Researcher: The target is a HAD family hydrolase from Conchiformibius.

Target sequence: MIIFLDFDGVLHPNLALRQGSRLWQQLPVFTTFLSQKEWADCAVVVSSSWRIGRDLAQLQTVFPPDLRPRIIGTTPILHTHNRTRGSRQREIECWLRDFAYPADAWLALDDTAWYFDEHCPHLFLCNGQTGLIHADLPRLHAQLHTLSAKPLP

Starting minibinder: MTTYERFRRLYFAYRREWRRRNGNAPFTQADADRALLFMLGRFPELSADEARMFEHAVEKEIAA

Computed backbone of the complex, before any changes:
């Protein structure tokens, strides 16, 4: 399972950067989830615009040292200043194809539904005004179980 | 003028002033981050993601 992780509106409220405070305020919610034994095999790929101008090692420093190996890459940047409907999903799909990962074994944590196809089953939509909160975790857990359940013989 | 065109104009002005103050010093990611914070203050209509993508587009133009 691959988690495609946005930062703004997920790991902190959208206003955190403008206010110069509360950056990474919601990171502990995500790291608590990622540290659960059940999800120990999940890898994380950064889909955030924070990846612009930064290499993987720099992005990894956002996370506690024991979790940094779980952060394995970044999605490609496929546009410059005009996003379109589904544009972030296209970047995610490009990454999955380029690294030969299953097209259906992923979830995106993101606060912007417009960047994904309408009704995308892989999107966990965060409230960008709060970021990811503890109250979100049961629903996130349920969605990951649905995406991980392969009713194949 | 589009929001992007207004952003681009101000960003070029910011970069010219930065160069005047800093001479031949390289413009680093830390400098781009400070520029982004300045630009976010001037463009309340932009999300942080939109502003970063705008900055990226202008920085690519400067590098060309």
């Amino acid at each position: 399972m691959i988690i495609f992780l946005d930062f703004d509106g997920v790991l902190h409220p959208n206003l955190a950067l403008r206010q110069g405070s509360r950056l990474w305020q919601q990171l502990p919610v995500f790291t608590t989830f990622l540290s659960q034994k059940e999800w120990a095999d999940c890898a994380v790929v950064v889909s955030s615009s924070w990846r612009i101008g930064r290499d993987l090692a720099q992005l990894q420093t956002v996370f506690p040292p024991d979790l940094r190996p779980r952060i394995i890459g970044t999605t490609p940047i496929l546009h410059t200043h005009n996003r379109t409907r589904g544009s972030r999903q296209r970047e995610i799909e490009c990454w999955l194809r380029d690294f030969a990962y299953p097209a259906d074994a992923w979830l995106a944590l993101d606060d912007t539904a417009w960047y994904f196809d309408e009704h995308c089953p892989h999107l966990f939509l965060c409230n960008g005004q709060t970021g990811l909160i503890h109250a979100d975790l049961p629903r996130l857990h349920a969605q990951l179980h649905t995406l991980s359940a392969k009713p194949l013989p | 003028m589009t929001t992007y065109e207004r952003f681009r104009r101000l960003y070029f002005a910011y970069r010219r002033e930065w160069r005047r103050r800093n001479g031949n010093a390289p413009f680093t990611q830390a400098d781009a981050d400070r520029a982004l914070l300045f630009m976010l203050g001037r463009f309340p209509e932009l999300s942080a993601d939109e502003a970063r993508m705008f900055e990226h587009a202008v920085e690519k133009e400067i590098a060309a």

Modeller: All structures and outcomes here are computed predictions, not measurements.

Researcher: What do Asp33→Leu and Leu37→Met do in the binder's second helix?

Modeller: They are predicted to weaken binding greatly. Asp33 originally forms a salt bridge with target Arg54, and Leu37 rests against target Leu17. The variant has no reliable placement. Losing the charge pair may matter, though the two mutations cannot be separated.

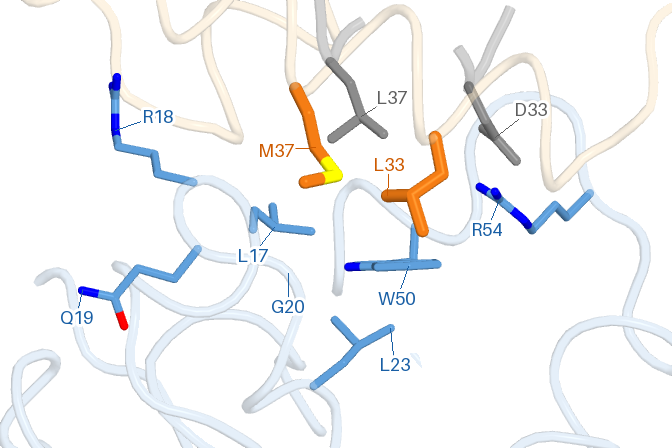
Asp33→Leu and Leu37→Met near target Leu17 and Arg54, with old side chains gray, new ones orange and target residues blue. In every panel, a dashed line is a polar contact in that particular model; the text goes by what most predictions agree on, which may be fewer bonds.

Researcher: And Asp49→Tyr with Arg52→Glu, in the third helix?

Modeller: Computed binding goes down sharply. Asp49 pairs with target Arg83 and Arg88, Arg52 pairs with target Asp8, and both hydrogen-bond to target Ser49. Removing one charge and reversing the other probably spoils this match, and the binder's position becomes uncertain.

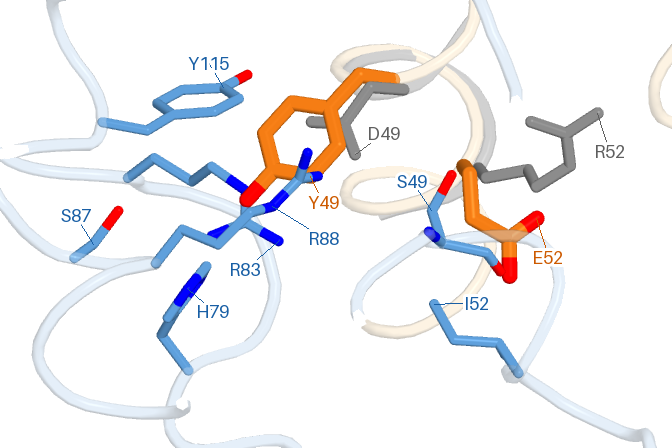
Asp49→Tyr and Arg52→Glu overlaid on the earlier pose, near target Ser49, Arg83 and Arg88.

Researcher: What about Arg52→Tyr and Phe54→Leu in that helix?

Modeller: The predicted effect is strongly negative. The binder sits differently: Tyr52 lies against target His81, abandoning arginine's contacts with target Asp8, Ser49 and Trp50. Position 54, formerly against His81, now only grazes target Arg18.

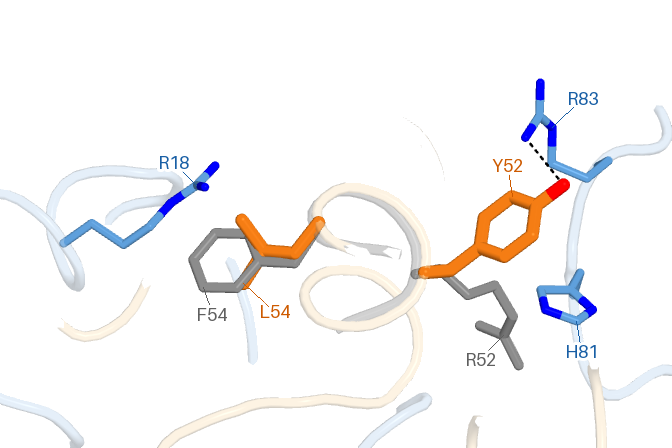
Arg52→Tyr and Phe54→Leu near target Arg18 and His81, with the old binder overlaid on the new pose.

Researcher: How do Asp49→Lys and Phe54→Trp fare?

Modeller: They are predicted to impair binding severely, leaving no dependable pose. Lysine would bring a positive charge beside target Arg83 and Arg88, suggesting repulsion. Whether tryptophan could replace phenylalanine against target His81 remains open.

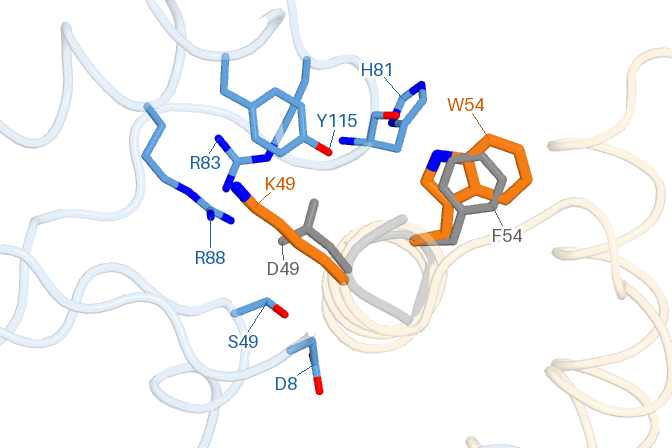
Asp49→Lys and Phe54→Trp overlaid on the earlier pose, near target His81, Arg83 and Arg88.

Researcher: Back in the second helix, what of Asp33→Glu and Leu37→Tyr?

Modeller: This step is predicted to be very harmful, and the new contacts are unclear. Glutamate keeps the charge that pairs with target Arg54, so its extra length, or tyrosine's bulk beside target Leu17, may be the difficulty.

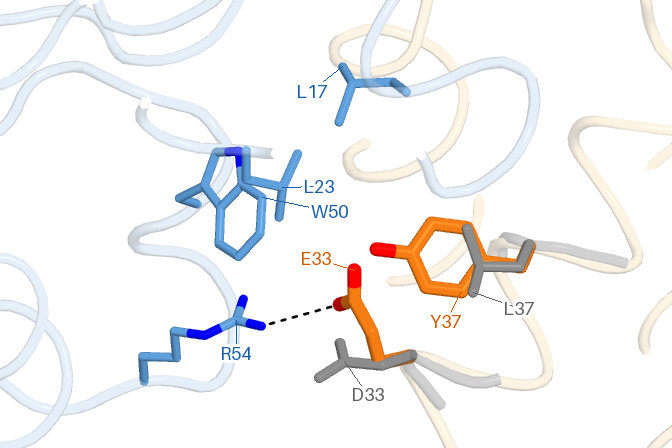
Asp33→Glu and Leu37→Tyr near target Leu17, Trp50 and Arg54.

Researcher: Suppose the loop mutation Phe43→Asp accompanies Asp49→Asn?

Modeller: Computed binding drops steeply, with no trustworthy arrangement. Phe43 originally makes a backbone hydrogen bond to target Arg18. Asparagine resembles Asp49 in shape but cannot form its salt bridges, a plausible cost alongside any disturbance of the loop.

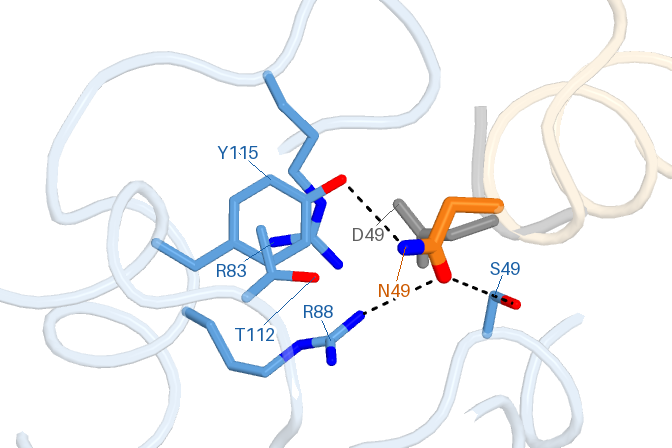
Asp49→Asn near target Ser49, Arg83, Arg88 and Tyr115.

Researcher: What happens with Asp49→Tyr and Phe54→Asn?

Modeller: Binding is predicted to weaken greatly, and the binder finds no clear position. It gives up both the acid facing the target's arginines and the ring against target His81, so either loss could contribute.

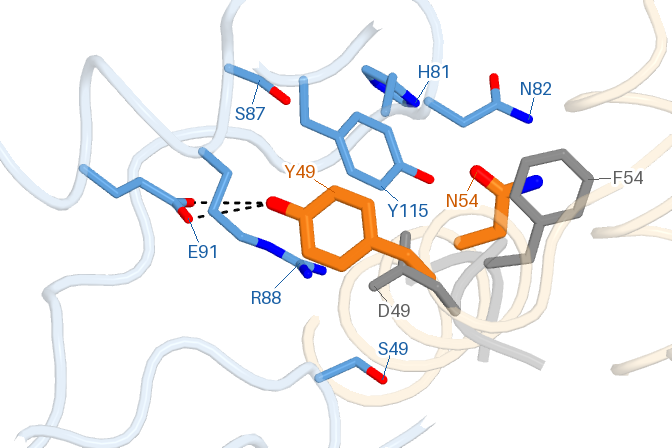
Asp49→Tyr and Phe54→Asn near target His81, Arg88 and Tyr115.

Researcher: And Leu40→Ile, in the second helix, with Arg52→Gln?

Modeller: The predicted effect is large and negative, with the pose unresolved. Leu40 originally nestles against target Leu17 and Arg18, where isoleucine's different branching may fit poorly. Neutral glutamine also cannot reproduce the salt bridge to target Asp8.

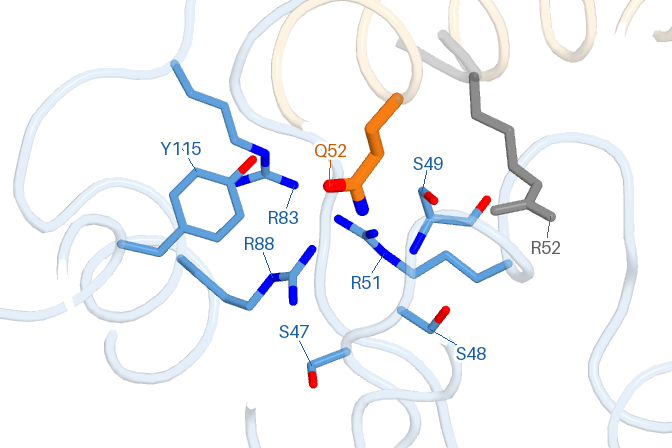
Arg52→Gln overlaid on the earlier pose, near target Ser49, Arg51 and Arg88.

Researcher: What about Met39→Phe in the second helix, with Glu50→Asp and Lys60→Gln in the third?

Modeller: Computed binding goes down. Where Glu50 only brushes target Tyr115, Asp50 hydrogen-bonds to it and forms a salt bridge with target Arg83. Position 39 has no lasting contact either way, and position 60 still skims target Thr80. These contacts do not explain the decline.

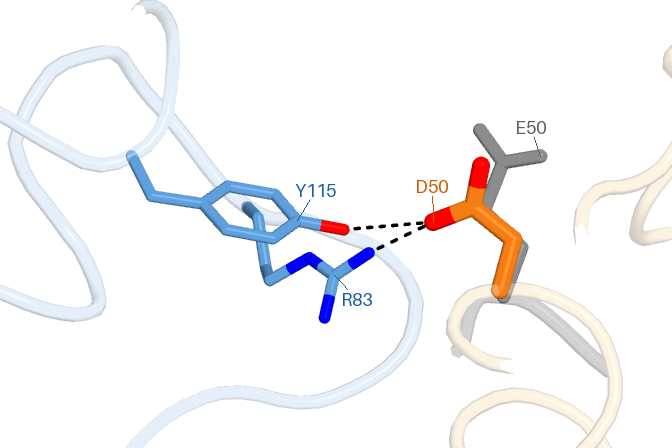
Glu50→Asp beside target Arg83 and Tyr115.

Researcher: How about Gln29→Lys in the second helix, with Pro44→Asp and Leu46→Lys in the loop?

Modeller: Together they are predicted to be very harmful. The binder relocates, taking position 29 from target Gly53 and Arg54 to a salt bridge with target Asp104. Both loop positions lose touch with target Arg18. The lysines may be unwelcome near those arginines.

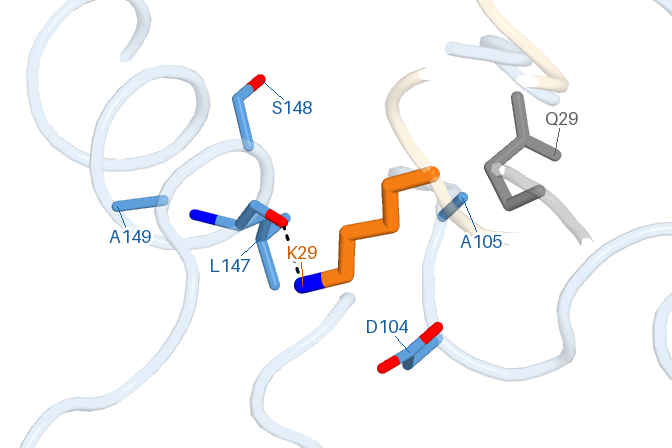
Gln29→Lys near target Asp104, Ala105 and Leu147, with the old binder overlaid on the new pose.

Researcher: What comes of Asp49→Glu, Glu50→Tyr and Ala57→Asn, all in the third helix?

Modeller: They are predicted to impair binding heavily, and the binder cannot be placed with confidence. Glutamate keeps the charge at position 49 but may reach too far. Tyrosine adds bulk near target Tyr115, and asparagine may crowd target Thr80 and His81, where alanine fits. Any of the three could be responsible.

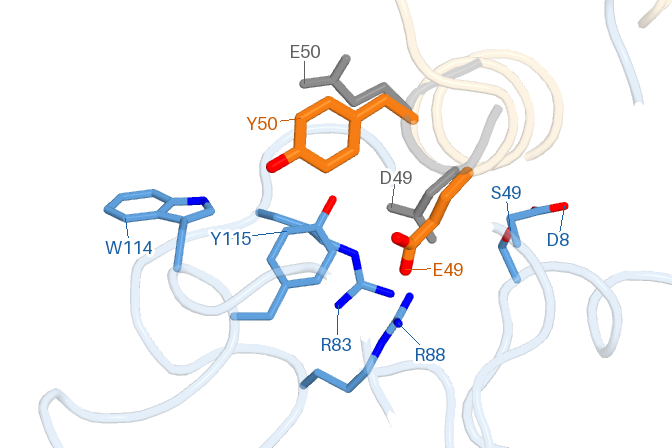
Asp49→Glu and Glu50→Tyr overlaid on the earlier pose, near target Arg83, Arg88 and Tyr115.

Researcher: What does Glu50→Asp do alongside Met53→Tyr in the same helix?

Modeller: The pair is predicted to strengthen binding, and this variant replaces the starting design as the running best. Asp50 again engages target Arg83 and Tyr115. Tyr53 keeps methionine's packing against target Ile52, His79 and Thr80, adds target Ser49 and Arg83, and hydrogen-bonds to target Arg51 and Glu91. A ring with a polar tip seems suited to this mixed surface, though neither mutation is isolated. The gain comes despite binder Asp49 now lying near the like charges of target Asp6 and Asp8.

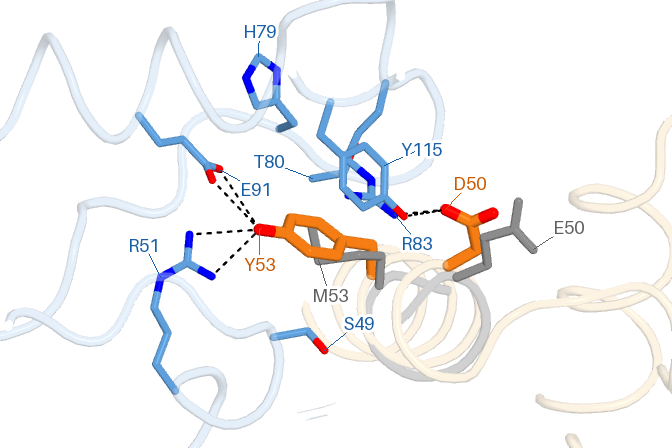
Glu50→Asp and Met53→Tyr near target Arg51, Arg83, Glu91 and Tyr115.

Researcher: On that design, what of Leu10→Lys in the first helix, with Lys60→Gln and the terminal Ala64→Arg?

Modeller: The predicted effect is negative. Positions 10 and 64 make no persistent target contact before or after, and position 60 loses its faint touch on target Thr80. Elsewhere, binder Arg52 loses its bonds to target Asp8 and Ser49, and binder Asp49 stops resting against target Tyr115, so the cost may be indirect.

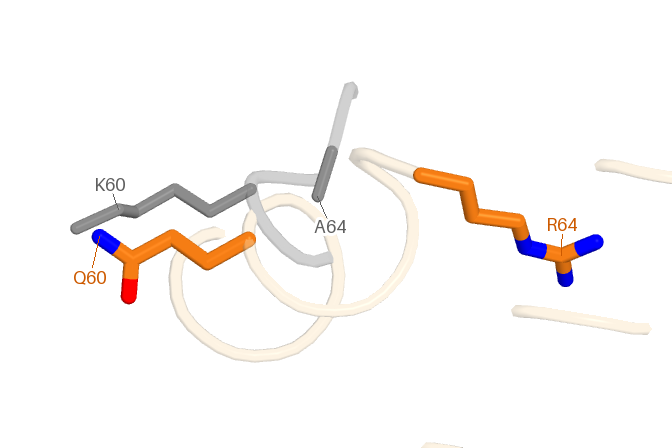
Lys60→Gln and Ala64→Arg, with the old binder overlaid on the new pose and no target residue near enough to draw.

Researcher: And Ala64→Arg with Phe12→Arg and Glu17→Arg, both in the first helix?

Modeller: Computed binding goes up, and all three join the running best. None of these positions touches the target consistently, before or after, so contacts offer no explanation. A change in the binder's surface charge or helix stability might contribute.

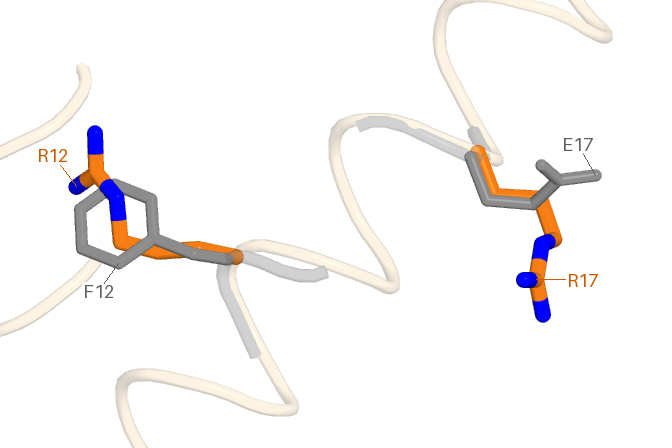
Phe12→Arg and Glu17→Arg, with no target residue near enough to draw.

Researcher: How do Tyr4→Ile, in the first helix, and Phe43→Asn fare?

Modeller: This step is predicted to weaken binding greatly. Ile4 still lies against target His81, and Asn43 keeps the backbone hydrogen bond to target Arg18, but binder Tyr53 loses its packing against target His79. That seems little for so large a decline; the two lost rings may help support the binder's shape.

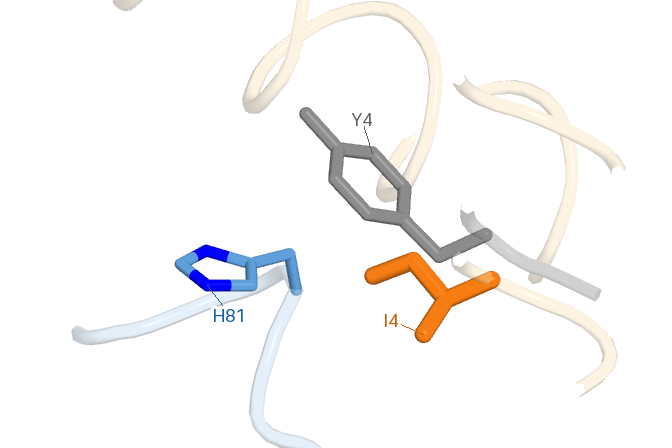
Tyr4→Ile beside target His81.

Researcher: What about Tyr4→Phe with Lys60→Gln?

Modeller: They are predicted to be harmful. Phe4 keeps the contact with target His81 and Gln60 still grazes target Thr80, while binder Ala57 no longer rests against His81. The missing hydroxyl could matter, but so could Lys60→Gln: computed binding falls in every step containing it, though it never appears alone.

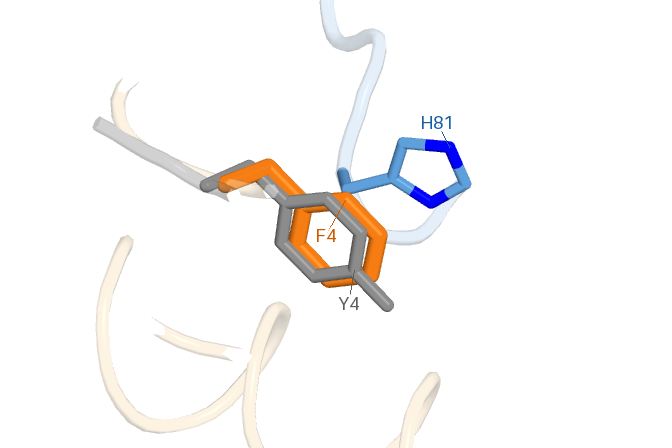
Tyr4→Phe beside target His81.

Researcher: Which design is best overall?

Modeller: The one carrying Phe12→Arg, Glu17→Arg, Glu50→Asp, Met53→Tyr and Ala64→Arg. It is predicted to bind far better than the starting design, with a confidently modelled interface.

Final minibinder: MTTYERFRRLYRAYRRRWRRRNGNAPFTQADADRALLFMLGRFPELSADDARYFEHAVEKEIAR

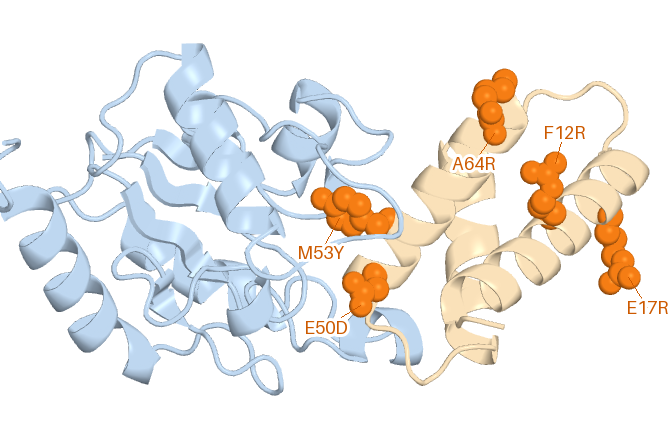
The whole final complex, with the target pale blue, the binder pale orange and side chains that differ from the start as orange spheres.

Researcher: So what does this target want from a binder?

Modeller: The predictions favor a third helix with closely matched charges: short acids at 49 and 50 facing target Arg88, Arg83 and Tyr115, and arginine at 52 for target Asp8. They favor tyrosine at 53, which packs broadly while hydrogen-bonding to target Arg51 and Glu91. Around these, binder Tyr4, Phe54 and the small Ala57 meet target His81, and binder His56 covers target Ile52.

In the second helix, they favor Gln29 and Asp33 beside target Arg54, and leucines at 37 and 40 against target Leu17, with the following loop holding target Arg18 through backbone hydrogen bonds.

They disfavor variants that remove or reverse the charges at 49 and 52, lengthen the acids at 33 or 49, or put polar residues at 43 and 46. Because the mutations all come in combinations, each single-position preference remains an inference.